Target, a CENP-V/GFA domain-containing protein from an unclassified Novosphingobium (possibly one domain of it): MRILQGSCLCGACTYEVEDDFEYALICHCSQCRRATGAGSKPFAGIRAERLRVHAPERLLRYGESGESGEGERGSHDGHCARCGSLLFSLVRKQRYVHVTLGTLLDSPTIRPSAHIFAGSKADWDPICDGLPMFDAFPPD

Starting binder, a 66-residue minibinder: GLSKKEQRQLEQLENFLKQFEGFKPFFLDYYADKDPEDKKAMEEFFKKMKKKAKKELKKLKKKEKQ

In silico complex, binder last:
Amino acid sequence: MRILQGSCLCGACTYEVEDDFEYALICHCSQCRRATGAGSKPFAGIRAERLRVHAPERLLRYGESGESGEGERGSHDGHCARCGSLLFSLVRKQRYVHVTLGTLLDSPTIRPSAHIFAGSKADWDPICDGLPMFDAFPPD
Amino acid sequence: GLSKKEQRQLEQLENFLKQFEGFKPFFLDYYADKDPEDKKAMEEFFKKMKKKAKKELKKLKKKEKQ
């Protein structure tokens, strides 16, 4: 199994992940744009146990607390605490991780298959790739 | 045969359908605590999108053989 290396901008936070992502998407929602500082967040999803974070104590974890409250982490984003790079998001009760594609140092085999929340896209960031687009989730 | 644009479209549709079963559960779980009507609407949306992608893929594959 090919192993991909990833890093934040400053190098303090690094990770390894298997080159076996299940899906890859490009999200245009306001939260993803503000979390990255870009027009969108390209990401790929894989089971969380396939990602190994080096020195996880150097992460700043941001987002929703666990539904049962204190002491447990729910879904959240992992940023480098030093430089701020958004490395990944844990989702689905931390069973899955969404790796921010821009933090990979090695190119994954998978390619993004769709744009999501395209109805929230920044007007200065045109989409020209011909991929399927989903305007909003949920429909209402 | 297919034009260069049509070949790219074919490849993109194949990639979308290959990944569809992977990302669908993520979105359904995201809406699991929502109003049942919202979850039902999302399921119907995915069904329509998959059907549309399969129909377009079939059309392109038929043209490819000509």

The target site combines strand residues, including Tyr23, Leu25, Ala114 and Ile116, with loops carrying Arg92, Ile110 to Ser113, and the stretch from Asp129 to Pro139. The binder's first helix makes most of the contacts, while its second lies against target Phe134 and Phe137.

All structures and binding outcomes here are computed, not measured. Each trial modifies the parent, the best design so far.

## Trial 1

N15D alters an asparagine that hydrogen-bonds to the backbone of target Arg111 and Pro112, and D33E a loop residue without steady contact. The variant is predicted to bind about as strongly as the parent, which stays. Asp15 only grazes the target and Glu33 remains free, so those hydrogen bonds appear dispensable.

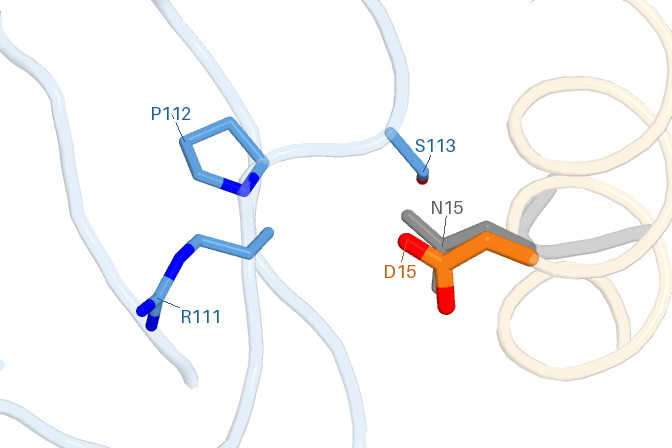
N15D beside target Arg111, Pro112 and Ser113, with the old side chain gray, the new one orange and target residues blue. In every panel, a dashed line is a polar contact in that particular model; some don't hold up in repeat predictions, and the text doesn't count them.

## Trial 2

D33L and F46Y replace residues with no steady target contact. Set against the parent, this is a weaker predicted binder and is dropped. Neither new residue engages the target, though binder Asn15 loses its bond to target Pro112. The contacts do not explain the decline.

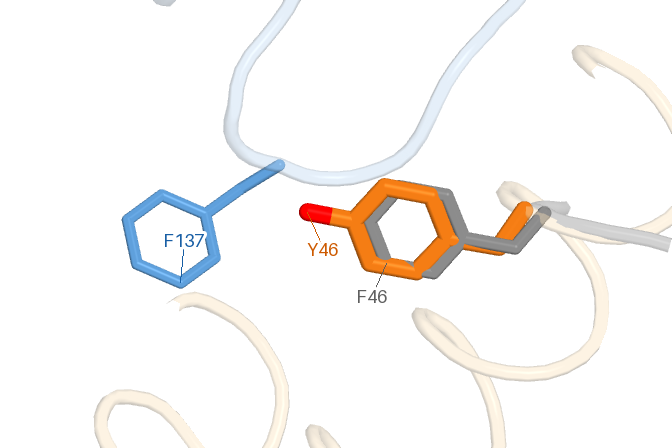
F46Y near target Phe137.

## Trial 3

D29N removes the charge that pairs with target Arg92, and M42D replaces a methionine resting on target Phe137. The variant is a far worse predicted binder and is discarded. It cannot be placed reliably on the target. Losing the salt bridge or putting a carboxylate against a ring could each be responsible.

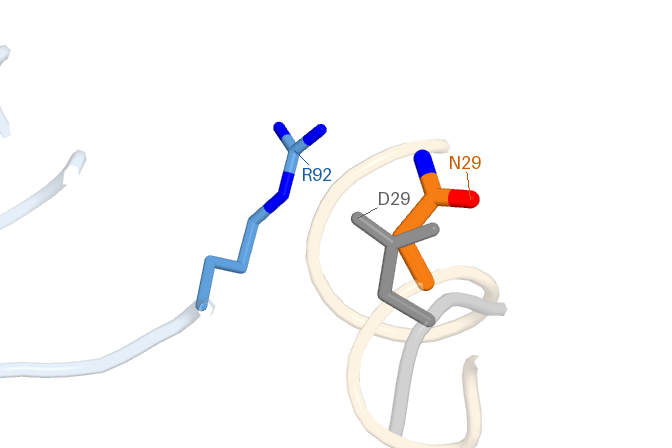
D29N with target Arg92.

## Trial 4

F16H and F23N replace rings that contact target Ala114, Pro132 and Phe134, and target Tyr23 and Leu25, respectively. The variant is modelled to associate far less readily, so the parent stands. No dependable pose emerges, probably because polar side chains cover this hydrophobic surface poorly.

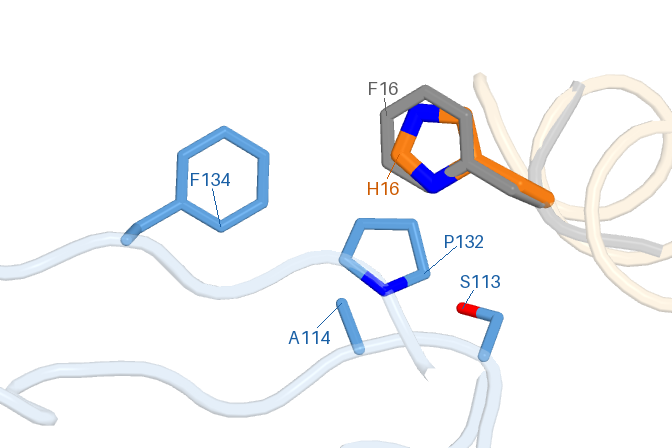
F16H laid onto the parent's pose, with target Ser113, Ala114, Pro132 and Phe134.

## Trial 5

F27L shrinks a residue touching target Leu25 and Ile116, and F45Y adds a hydroxyl to a ring against target Phe134 and Phe137. The variant is expected to show stronger binding and becomes the parent. Leu27 keeps target Ile116, while Tyr45 contacts target Phe134 and Pro138. Binder Phe16 gains target Ser113, and binder Tyr30 gains target Phe117. The helices may seat better, but neither change can be credited alone.

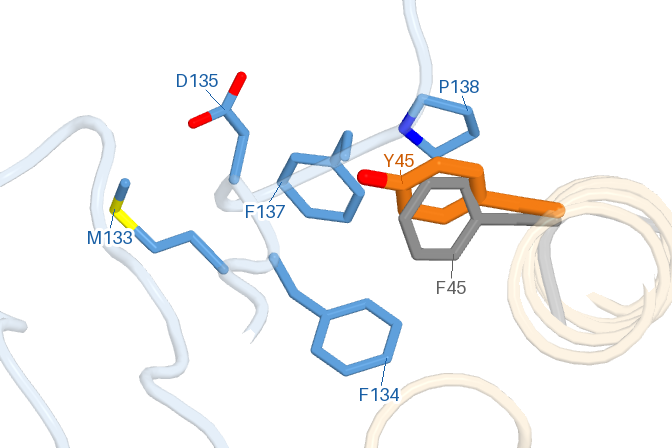
F45Y with target Met133, Phe134, Asp135, Phe137 and Pro138.

## Trial 6

G22S adds a side chain where glycine skims target Glu22 and Tyr23, and L27E replaces the leucine on target Ile116. Predicted binding is far weaker than the parent's, and neither change is kept. The binder shifts, with Ser22 against target Glu22 and Glu27 against target Arg92, and binder Asp29 loses its salt bridge. A carboxylate probably suits the Ile116 surface poorly.

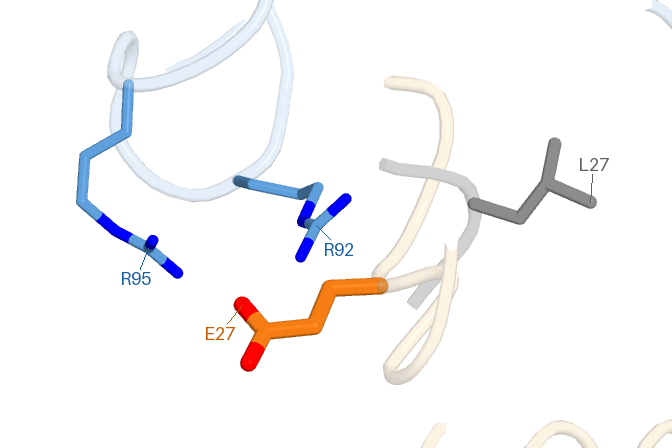
L27E with target Arg92 and Arg95, the parent laid onto the new pose.

## Trial 7

L27K puts a positive charge in place of the leucine on target Ile116, and D29S removes the partner of target Arg92. This is a far weaker predicted binder, so the parent remains. The pose moves: Lys27 makes only glancing contact, Ser29 hydrogen-bonds to target Gln31, and binder Gln12 and Asn15 lose their bonds to the target backbone. Both changes plausibly remove anchors.

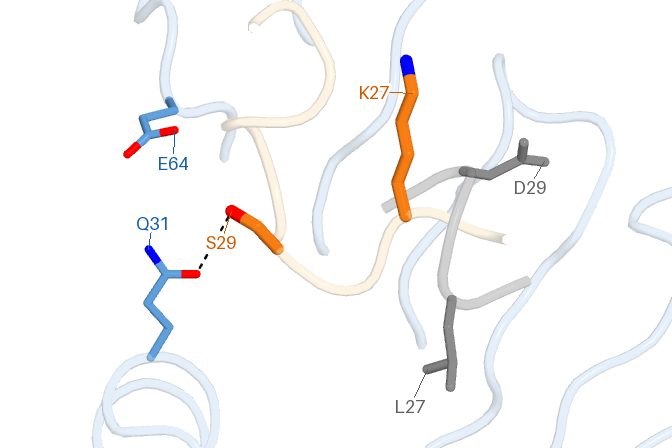
L27K and D29S with target Gln31 and Glu64, the parent laid onto the new pose.

## Trial 8

G22K lengthens the residue skimming target Glu22 and Tyr23, and F23L removes a ring touching target Tyr23, Leu25 and Phe134. The variant is a far worse binder in the prediction and is set aside. Lys22 meets target Glu22, but Leu23 retains only target Tyr23, and binder Tyr45 leaves target Pro138. Leucine may be too small to span this patch.

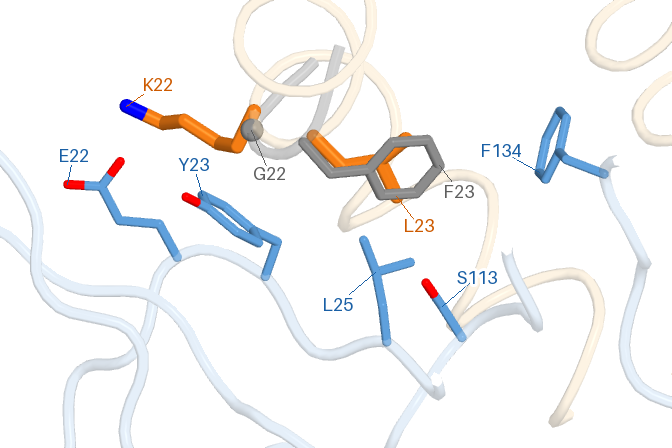
F23L and G22K with target Glu22, Tyr23, Leu25, Ser113 and Phe134.

## Trial 9

Y30E replaces the ring on target Phe117, and Y45N the ring on target Phe134 and Pro138. The variant is predicted to associate about as readily as the parent, which is retained. Glu30 has no steady contact, Asn45 just brushes target Phe134, and binder Met42 loses target Pro138. Neither ring seems essential.

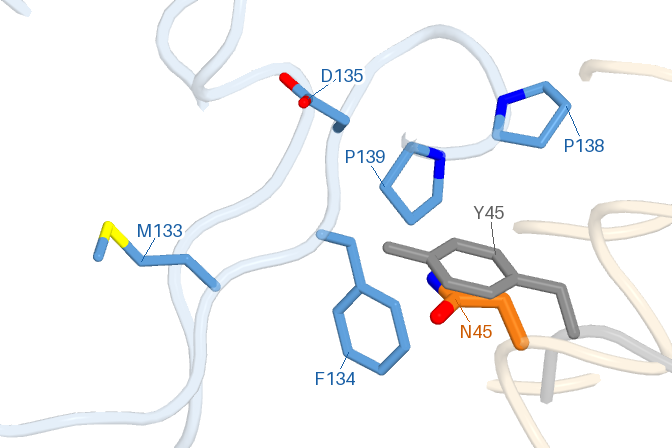
Y45N with target Met133, Phe134, Asp135, Pro138 and Pro139.

## Trial 10

F23E charges the position on target Tyr23, Leu25 and Phe134. F26Y adds a hydroxyl to the ring against target Tyr23, Val91, Arg92 and His98. Far weaker binding is expected, and the parent stays. No reliable pose is found. Burying a carboxylate is the likelier cause, though the hydroxyl is not tested alone.

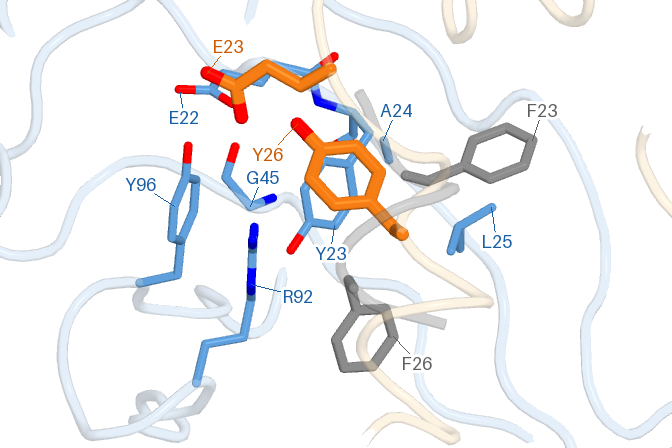
F26Y and F23E laid onto the parent's pose, with target residues including Tyr23, Leu25 and Arg92.

## Trial 11

Q12A trims a glutamine that rests on target Leu131 and hydrogen-bonds to the backbone of target Asp129. G22P replaces the glycine near target Glu22. The variant is predicted to bind far more weakly and is dropped. Ala12 loses the bond and scarcely reaches Leu131, while Pro22 contacts target Glu22. Proline may also strain the helix.

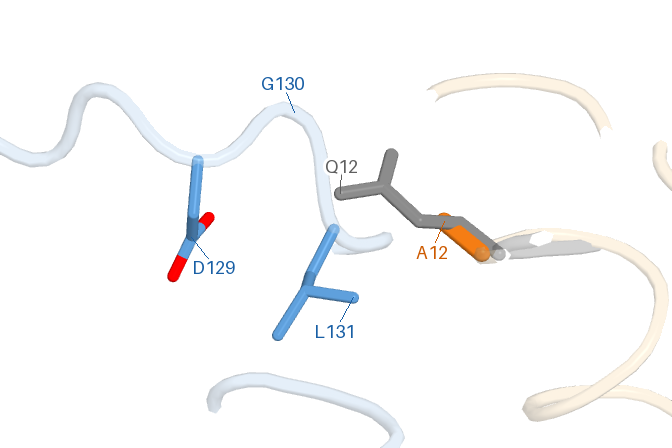
Q12A with target Asp129, Gly130 and Leu131.

## Trial 12

Q19L replaces a glutamine that touches target Tyr23 and Ile110 and hydrogen-bonds to target Ser113 and the backbone of Ala24 and Arg111. G22L enlarges the glycine near target Glu22. Against the parent, this is a far weaker predicted binder and goes no further. Its placement is uncertain. Leucine cannot make the glutamine's hydrogen bonds, and Leu22 may add crowding.

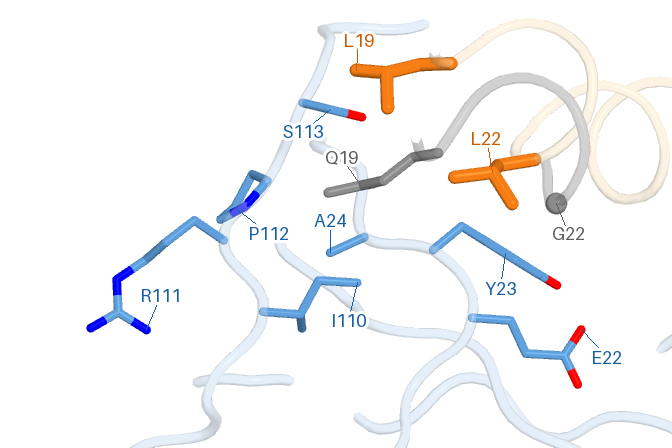
Q19L and G22L with target residues including Glu22, Ala24, Arg111 and Ser113.

## Trial 13

G22W places a large ring by target Glu22 and Tyr23, and D29Q neutralizes the partner of target Arg92. The variant is a far worse predicted binder and is not kept. Trp22 touches both target residues, and Gln29 lies against Arg92 without a salt bridge. Bulk, lost charge or both may be to blame.

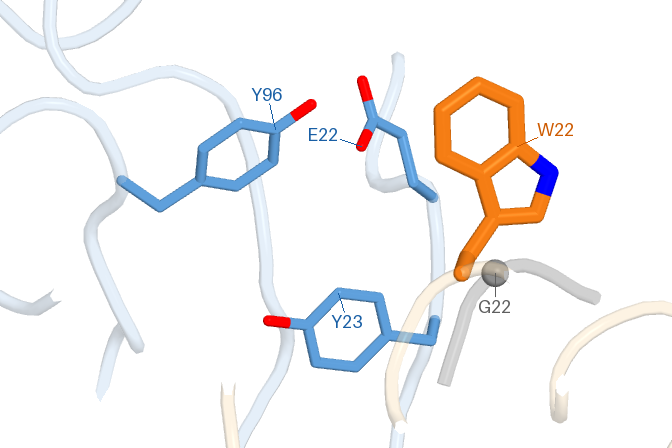
G22W with target Glu22, Tyr23 and Tyr96.

## Trial 14

Q19H alters the glutamine bonded to target Ala24, Arg111 and Ser113. Y31I replaces a tyrosine that rests on target Phe137 and hydrogen-bonds to the backbone of target Ala136. Modelled association is far poorer, so the parent holds. His19 keeps only target Ile110, and Ile31 has no steady contact. Although polar, histidine apparently cannot reproduce the glutamine's bonding geometry.

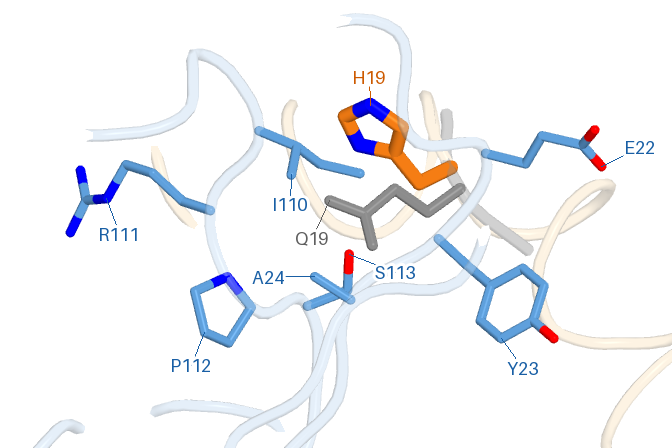
Q19H with target residues including Ala24, Ile110, Arg111 and Ser113.

## Trial 15

F23Y adds a hydroxyl to the ring on target Tyr23, Leu25 and Phe134, and A41W enlarges an alanine grazing target Pro138. The variant is expected to show weaker binding and is set aside. Binder Tyr23 keeps the same partners, and Trp41 covers target Phe137, Pro138 and Pro139. However, binder Met42 loses Phe137 and binder Tyr45 loses Pro138, so the tryptophan may displace its neighbors. The hydroxyl could also carry a cost.

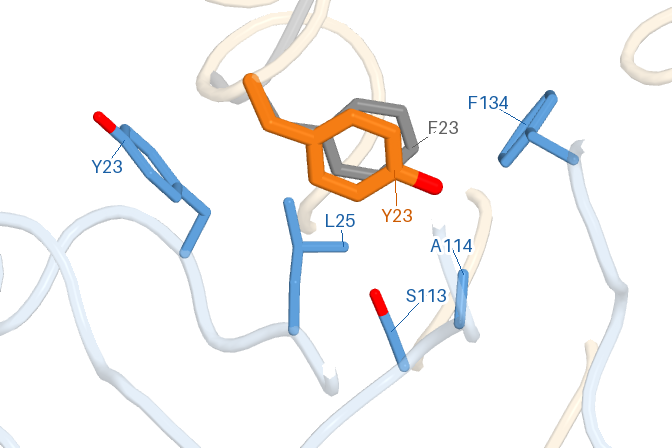
F23Y with target Tyr23, Leu25, Ser113, Ala114 and Phe134.

## Trial 16

L27K and M49Q replace hydrophobic residues on target Ile116 and Phe134, respectively. Predicted binding falls far below the parent's, and the variant is discarded. It has no well-defined pose. As in trials 6 and 7, charge at binder position 27 is a suspect, though again it is not isolated.

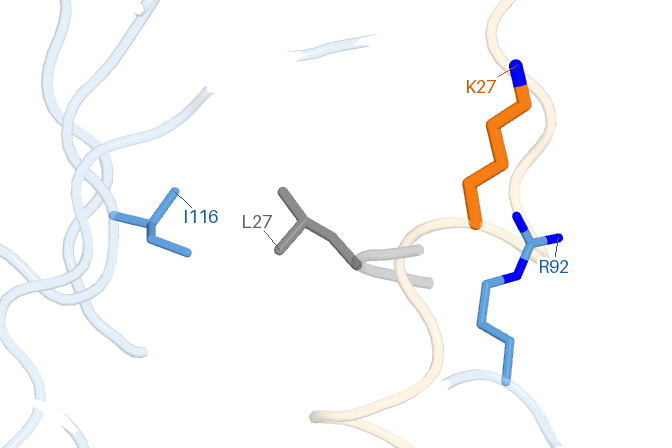
L27K laid onto the parent's pose, with target Arg92 and Ile116.

## Trial 17

P25S replaces a helix proline that skims target Arg92, and Y30F removes the hydroxyl from the ring on target Phe117. This is a stronger predicted binder and becomes the parent. Ser25 hydrogen-bonds to target Arg92 through both backbone and side chain, while Phe30 hardly meets Phe117. Binder Phe23 and Leu27 gain target Phe137, giving up target Tyr23 and Ile116, respectively. The new bonds and a more regular helix may explain the gain, but the changes are not separated.

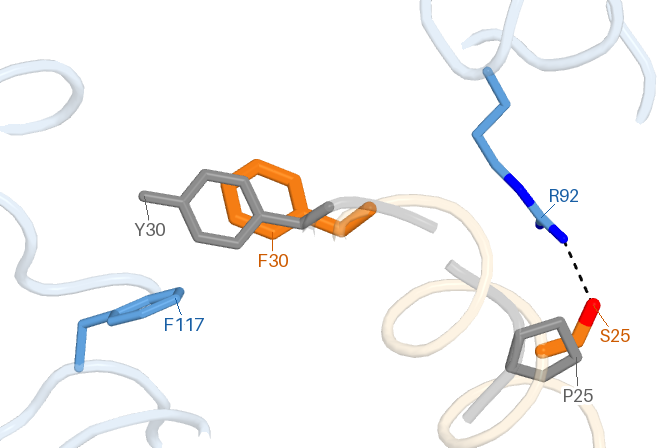
P25S and Y30F with target Arg92 and Phe117.

## The resulting design

The best design carries P25S, F27L, Y30F and F45Y: GLSKKEQRQLEQLENFLKQFEGFKSFLLDFYADKDPEDKKAMEEYFKKMKKKAKKELKKLKKKEKQ

It is predicted to bind far better than the start, with a confidently modelled interface.

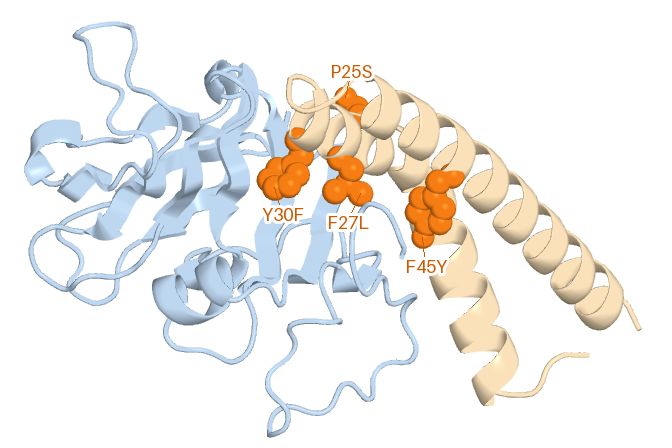
The whole final complex, target pale blue and binder pale orange, with side chains that differ from the start as orange spheres.

Because changes come in pairs, preferences at single positions are inferences. The predictions favor a hydrophobic face on the binder's first helix: Phe16 on target Ala114, Pro132 and Phe134, Phe23 on target Leu25, Phe134 and Phe137, Phe26 between target Tyr23 and Arg92, and Leu27 on target Phe137. Binder Tyr31, Met42 and Met49 extend that cover over target Phe134 and Phe137.

They also favor specific polar partners: binder Gln19 for target Ala24, Arg111 and Ser113, binder Gln12 for the target Asp129 backbone, and binder Ser25 and Asp29 for target Arg92. Binder positions 15, 30 and 45 look more tolerant.

The predictions argue against polar or charged replacements at binder positions 16, 23, 27, 42 and 49, losing the glutamine at 19 or the negative charge at 29, and replacing Gly22, where every side chain tried accompanies a large predicted loss.